Our target was the large ribosomal subunit protein eL22 from Digenea, taken as this sequence: MVVATAQKKKPQKPSGKKKQVHRFTIGCAPKVIDEDILDMVSLEKYLKERIKVNNKLNNLGKEVHIDHESNSVTVTANIPFSKRYLKYLTKKYLKRHKLRDFLRVVSKSKDSYELRFYNFETEDTDNEDED

Our starting binder was this antibody Fv: VH: DVQLQESGPSLVKPSQTLSLTCSVTGDSVTGATRSWIRKFPGNRLEYMGYVSIVGTTNYNPSLKSRISITRDTSKNQYYLDLNSVTTEDTATYYCANRLGVYWGQGTLVTVSA VL: DIVLTQSPATLSVTPGNSVSLSCRASQSVYTNFHWYQQKSHESPRLLIKYATTLLSGIPSRFRGRGRGTRFRLSINSVETEDFGMYFCQQGNGRPSTFGGGTKLEIK

The predicted pose of the binder on its target:
Amino acid sequence: MVVATAQKKKPQKPSGKKKQVHRFTIGCAPKVIDEDILDMVSLEKYLKERIKVNNKLNNLGKEVHIDHESNSVTVTANIPFSKRYLKYLTKKYLKRHKLRDFLRVVSKSKDSYELRFYNFETEDTDNEDED
Amino acid sequence: DVQLQESGPSLVKPSQTLSLTCSVTGDSVTGATRSWIRKFPGNRLEYMGYVSIVGTTNYNPSLKSRISITRDTSKNQYYLDLNSVTTEDTATYYCANRLGVYWGQGTLVTVSA
Amino acid sequence: DIVLTQSPATLSVTPGNSVSLSCRASQSVYTNFHWYQQKSHESPRLLIKYATTLLSGIPSRFRGRGRGTRFRLSINSVETEDFGMYFCQQGNGRPSTFGGGTKLEIK
């Protein structure tokens, strides 16, 4: 019954300082890698310039980190960041670089996409990213 | 079987344009990323640039306004044009896939007055 | 440009012995790194792509290792057909660049 009103709830209510880390990767299928039609440095730079934080461009700070390897780019976010938003930006990148007609963005896992050439013989959809 | 073969002049005068042809057999010229690589006297290799399977080009910045790589699907060939050559452009020129086992035999081009 | 420094410049070896060639990049190229062999009067031959992947038809005595800035090509039990020039190449930075080469010669 005794509730110290002065200490009421202050220590028990730490602000939500523990943020979920979201990590997503965009990779390439082997054929795409071998033909070198995609510049991962360029994709990384595009994402750095186009990802909005607090509805502002070029505002990544420490909340969003982007790096690349030779055939992939990884986005690590300490703020809410959707896999679908990454797909949207990646598709815009492909269109800007005249690759959208050749490459599709396919969901490979819950945390990754893979860039693949279209297979027009049997493929009839490119909406597999939302498993 | 895929084969690449360079052709063009072996002697070019300074200030002229060096033009080389790579003939592709056993594959469509659009079937792979097609590149030009040269080897200078003294065994230094330089990646000059490529035309990708989707038709985009990427050029070594050291050659930027001087280089053009194009292709012709009806003849199944791709080309190197290098403008305003000097004696420093003397080298063996190779056509090649970007990554693969297919290289031309190379052609020596001498730039000399 | 990313500079690739190969060492040694020349490596003399008796057939049957093993050797290791080094290539160092001026900045990380991750695994976008390749090894070529070139014999006199021949075109370059791709041995290993992406640091470790041996091309079909290349003998298993060749092995690539490394990532980032330091790479090695090993040849176990060198054969007489292995003598020649060896070049490294990176494809991560633009432009792609080559090392200055290592000459493998008979001792």

Every structure and binding change I describe came from a computational prediction, and none was measured. H: and L: mark the antibody's heavy and light chains, and residues without a prefix are the target's. Numbering runs sequentially along each chain, with no antibody scheme.

The site centered on an acidic stretch of Asp34, Glu35, Asp36 and Asp39. Ile37, Phe102 and Phe117 offered the heavy chain a hydrophobic patch, while His68, Glu69 and Ser70 faced the light chain. We compared each variant with the best design so far, the parent sequence.

## Variant 1: L:K49V

We began in the framework, where L:Lys49 formed a salt bridge with Asp34. With L:K49V, binding was predicted to be poorer, so the lysine stayed. We got no reliable pose, but valine cannot pair with a carboxylate, and losing that bridge was a plausible cause.

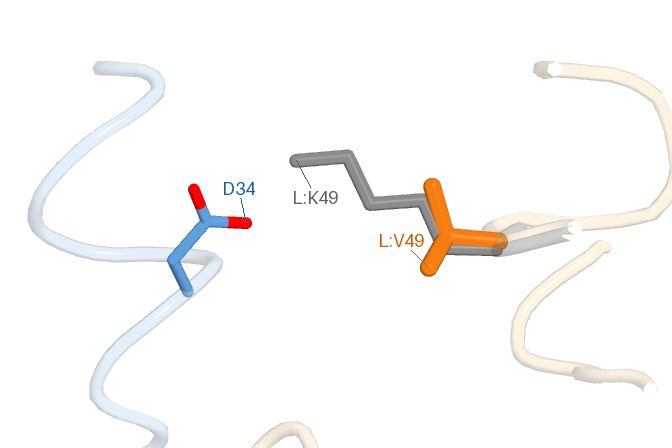
L:K49V is overlaid on the parent's pose near Asp34, with the old side chain gray, the new one orange and the target blue. These views use one predicted model apiece and draw its polar contacts as dashes; a bond that most other predictions lack is treated as absent in the text.

## Variant 2: H:I53W

H:Ile53, in CDR-H2, rested against Glu35 and Phe117. Our calculations indicated that H:I53W disfavored complex formation, and we kept isoleucine. The variant's placement was uncertain, so I can only suggest that the indole was too bulky for the space.

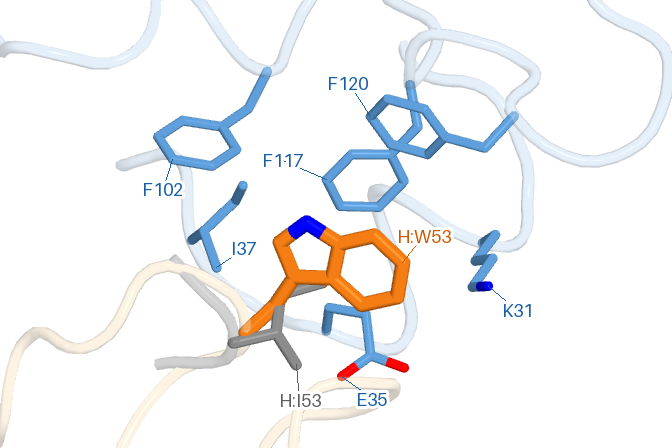
H:I53W is shown with Lys31, Glu35, Ile37, Phe102, Phe117 and Phe120.

## Variant 3: H:R98Y

In CDR-H3, H:Arg98 lay against Asp36, formed a salt bridge with it and hydrogen-bonded to the Asp34 backbone. Honestly, the H:R98Y mutant looked like an improvement in the model, and it became the parent sequence.

Tyrosine gave up both polar links but still leaned on Asp36. Meanwhile, H:Tyr50 gained packing and a further hydrogen bond with that aspartate. A better fit around Asp36 may have outweighed the lost charge pair.

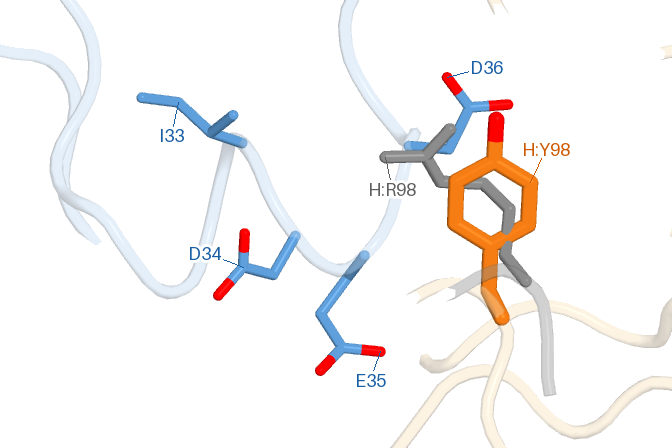
H:R98Y is shown beside Ile33, Asp34, Glu35 and Asp36.

## Variant 4: L:R94Y

L:Arg94, in CDR-L3, also formed a salt bridge with Asp36. Once L:R94Y was made, the expected binding was poorer, and arginine remained. The tyrosine found no lasting target contact. L:Tyr50 picked up a hydrogen bond to Asp34, but that apparently did not repay the loss.

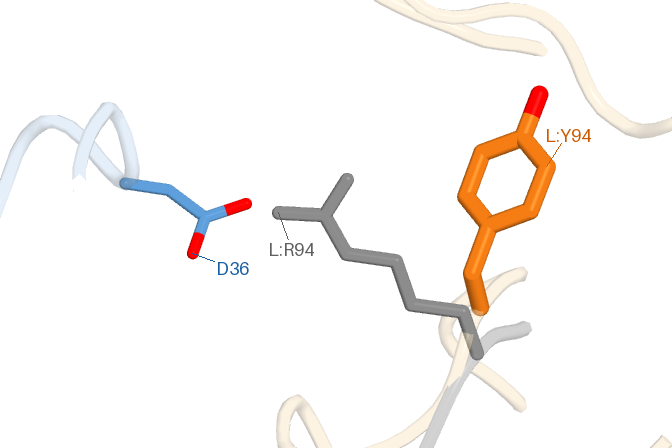
L:R94Y is shown with Asp36.

## Variant 5: H:T33D

H:Thr33, in CDR-H1, held Glu35 through packing and hydrogen bonds involving both backbones and side chains. Our calculations indicated that H:T33D strongly disfavored complex formation, so we dropped it. No dependable pose emerged. Aspartate probably disturbed that close fit while adding negative charge beside an acidic stretch.

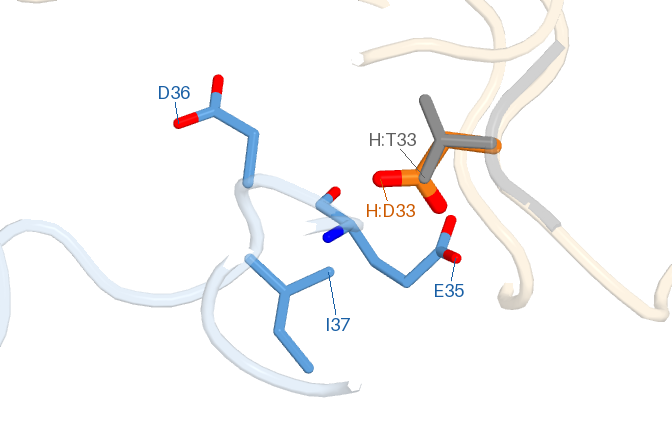
H:T33D is overlaid on the parent's pose with Glu35, Asp36 and Ile37.

## Variant 6: H:V54I

H:Val54, in CDR-H2, touched Phe102. The H:V54I mutant looked like a step forward in the predictions, and we carried it on. Isoleucine kept Phe102 and also reached Ile37, suggesting that its extra carbon filled the hydrophobic patch more fully.

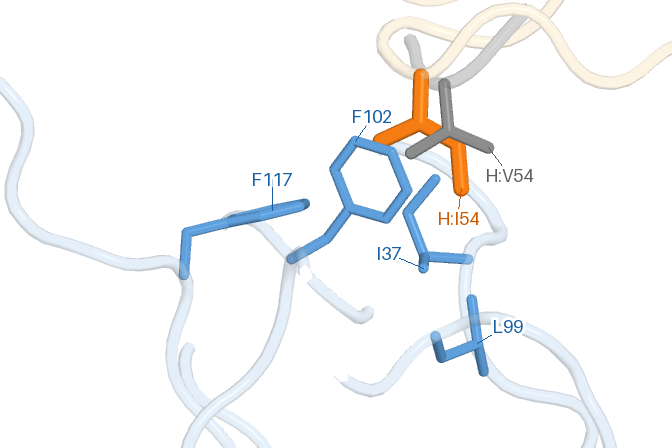
H:V54I is shown among Ile37, Leu99, Phe102 and Phe117.

## Variant 7: H:T33Y

This change put an aromatic ring in place of H:Thr33, the hydrogen-bonding partner of Glu35. With H:T33Y, binding was predicted to be far poorer, and threonine stayed. Again we had no trustworthy pose. Since a neutral replacement also fared badly, threonine's small size and bonding geometry probably mattered beyond any question of charge.

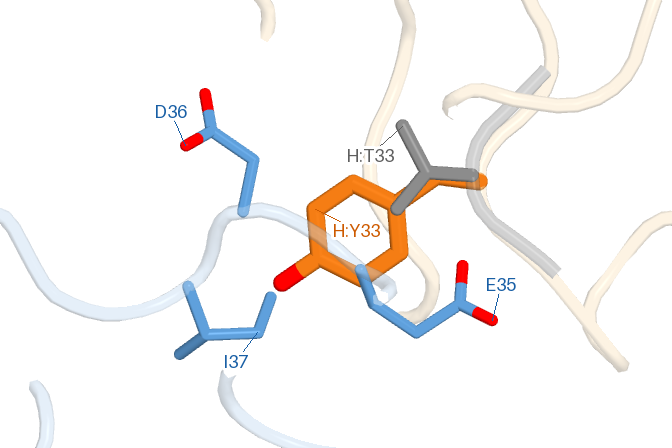
H:T33Y is overlaid on the parent's pose with Glu35, Asp36 and Ile37.

## Variant 8: L:G93R

L:Gly93, in CDR-L3, had no consistent contact with the target. Our calculations indicated that L:G93R favored complex formation, and it joined the parent sequence. You might expect a salt bridge at such an acidic site, but the arginine lay against Val41. The gain may have come from packing by its long side chain.

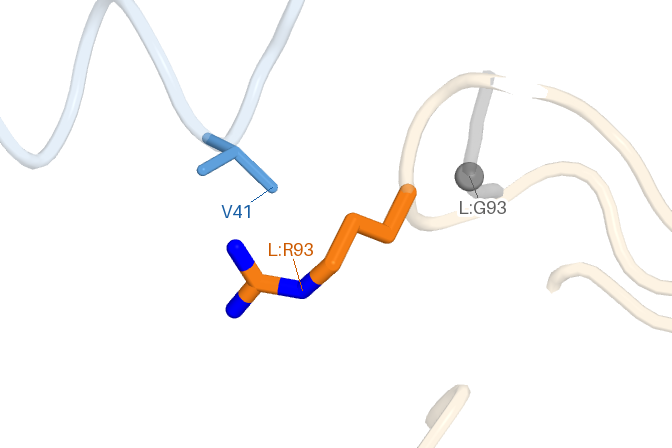
L:G93R is shown with Val41.

## Variant 9: L:R94H

By now, L:Arg94 formed salt bridges with Asp36 and Asp39, rested on Asp39 and hydrogen-bonded to the Asp36 backbone. Frankly, the modelled L:R94H mutant looked like a step backward, and we set it aside.

Histidine made only a hydrogen bond to Asp36. L:Asn92 lost its bond to His68, although the L:Thr31 backbone gained one to Ser70. Like tyrosine, histidine presumably lacked arginine's reach and dependable positive charge.

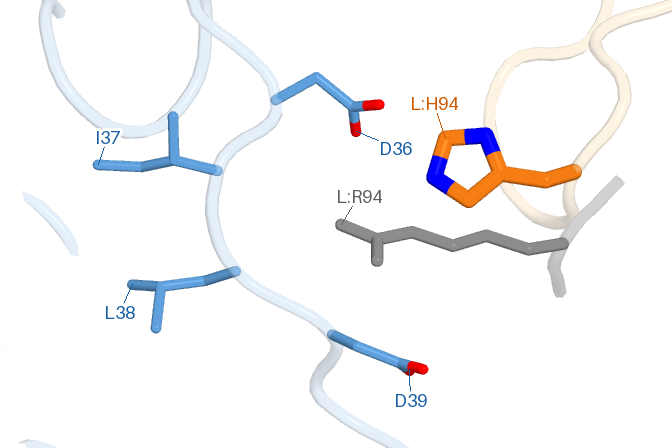
L:R94H is shown with Asp36, Ile37, Leu38 and Asp39.

## Variant 10: H:G31T

H:Gly31, in CDR-H1, hydrogen-bonded through its backbone to the target's Lys31. After H:G31T, the expected binding was comparable, so glycine stayed. Threonine made the same backbone bond, and its side chain seemed to add nothing.

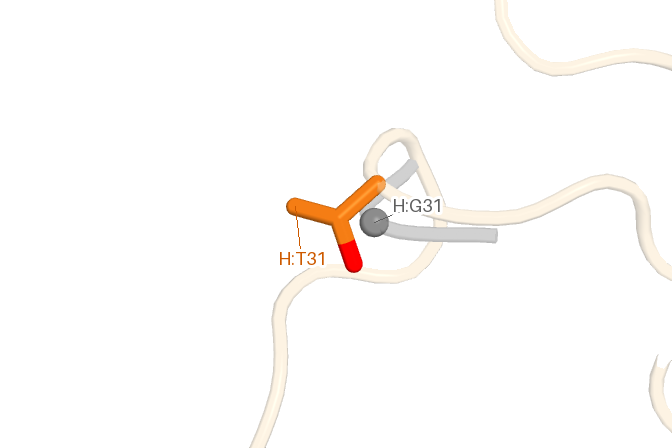
H:G31T is shown with no target residue near enough to draw.

## Variant 11: H:A32L, L:Y30T and L:L55E

Three changes came together here. H:Ala32 grazed Glu35, L:Tyr30 sat against His68 and Glu69, and L:Leu55 had no stable target contact. Our calculations indicated that the combination strongly favored complex formation, and all three went forward.

L:Thr30 kept the tyrosine's packing partners and added a hydrogen bond to the Ser70 backbone. H:Leu32 only brushed Lys31 and Glu35, and L:Glu55 still had no regular partner. The new bond could have helped, but no variant separated these changes, and the contacts did not readily explain so large a gain.

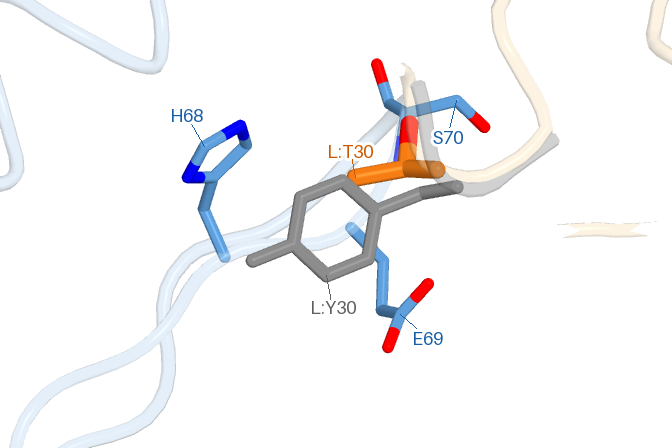
L:Y30T is shown with His68, Glu69 and Ser70.

## Variant 12: H:L99R

H:Leu99, in CDR-H3, leaned on Asp34. Honestly, the H:L99R mutant looked like a wash in the calculations, and we kept leucine. Arginine only skimmed Asp34 and formed no salt bridge. Perhaps general electrostatic attraction offset the lost packing.

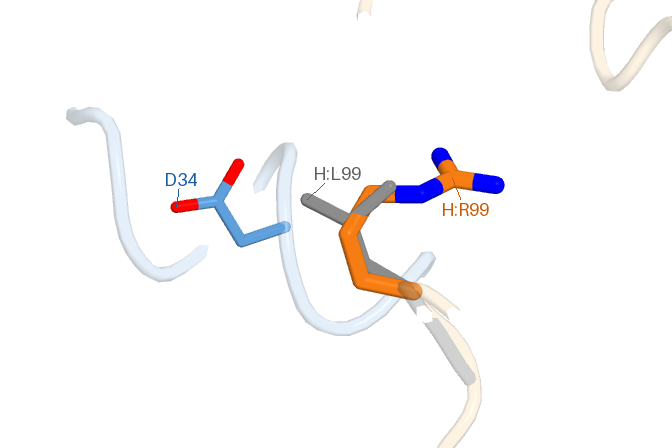
H:L99R is shown beside Asp34.

## Variant 13: H:L32S, H:Y50W and H:Y98E

H:Leu32 lightly touched Lys31 and Glu35. H:Tyr50 and H:Tyr98 both pressed against Asp36, with H:Tyr50 hydrogen-bonding to its backbone and side chain. With all three replaced, binding was predicted to be poorer, and the parent sequence stood.

H:Ser32 gained a hydrogen bond to Glu35, but H:Trp50 lost the bond to the Asp36 backbone, and H:Glu98 put a negative charge next to that aspartate. H:Ile53 and H:Ile54 also lost touch with Ile37. Repulsion was a likely contributor, though we could not isolate it.

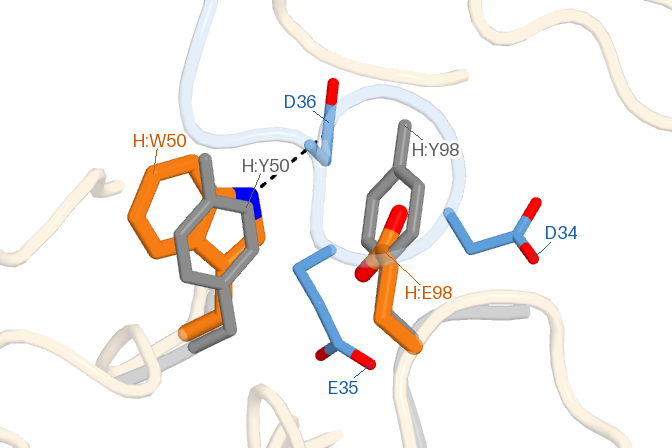
H:Y98E and H:Y50W are shown with Asp34, Glu35 and Asp36.

## Variant 14: H:T33K, H:Y50R and H:I54V

H:Thr33 gripped Glu35, H:Tyr50 held Asp36, and H:Ile54 touched Ile37 and Phe102. Our calculations indicated that changing them together strongly disfavored complex formation, so none of these changes was kept.

H:Lys33 lay against Asp34 and Glu35 without threonine's hydrogen bonds, and H:Arg50 retained only the bond to the Asp36 backbone. H:Val54 touched Phe102 and Phe117. Among other shifts, H:Ile53 gained a backbone bond to Glu35 but lost Ile37 and Phe117. The damage at H:Thr33 fitted our earlier results, although the other changes may have shared the blame.

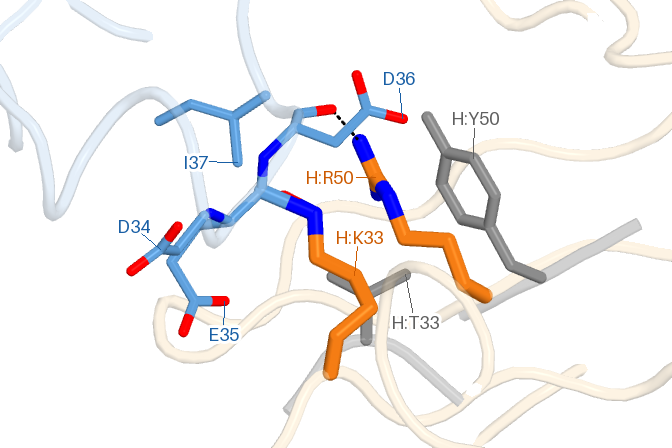
H:T33K and H:Y50R are shown with Asp34, Glu35, Asp36 and Ile37.

## What the predictions favored

The best design was variant 11, with this sequence: VH: DVQLQESGPSLVKPSQTLSLTCSVTGDSVTGLTRSWIRKFPGNRLEYMGYVSIIGTTNYNPSLKSRISITRDTSKNQYYLDLNSVTTEDTATYYCANYLGVYWGQGTLVTVSA VL: DIVLTQSPATLSVTPGNSVSLSCRASQSVTTNFHWYQQKSHESPRLLIKYATTLESGIPSRFRGRGRGTRFRLSINSVETEDFGMYFCQQGNRRPSTFGGGTKLEIK

It carried H:A32L, H:V54I, H:R98Y, L:Y30T, L:L55E and L:G93R. Its predicted binding was far better than the starting antibody's, and its interface was modelled with confidence.

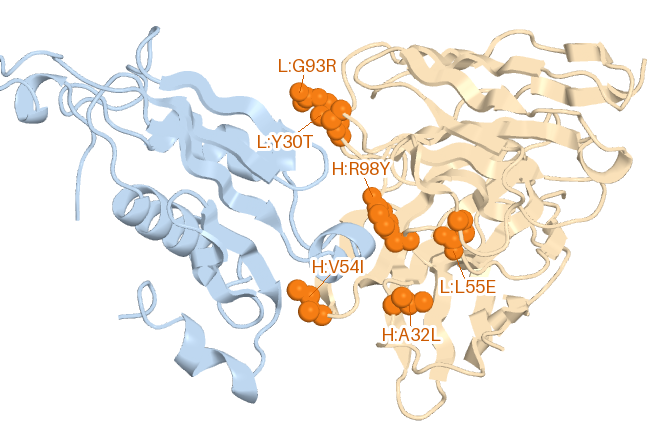
The final complex is shown with the target pale blue, the binder pale orange and the changed side chains as orange spheres.

So what did this target want? Along the acidic stretch, the predictions favored small, hydrogen-bonding H:Thr33 at Glu35, aromatic H:Tyr50 and H:Tyr98 around Asp36, and long, positive L:Arg94 between Asp36 and Asp39. They also preferred L:Lys49 to valine, although its initial salt bridge was not among the final contacts.

At the hydrophobic patch, they favored medium-sized, branched H:Ile53 and H:Ile54. In the light chain, they favored L:Arg93 reaching Val41 and, as part of a combined change, L:Thr30 bonding to Ser70.

They argued against replacing H:Thr33 or L:Arg94, putting tryptophan in place of H:Ile53, and probably adding acids beside Glu35 or Asp36. Positive charge alone was no recipe, since the predicted gains seemed to depend on how each side chain fitted.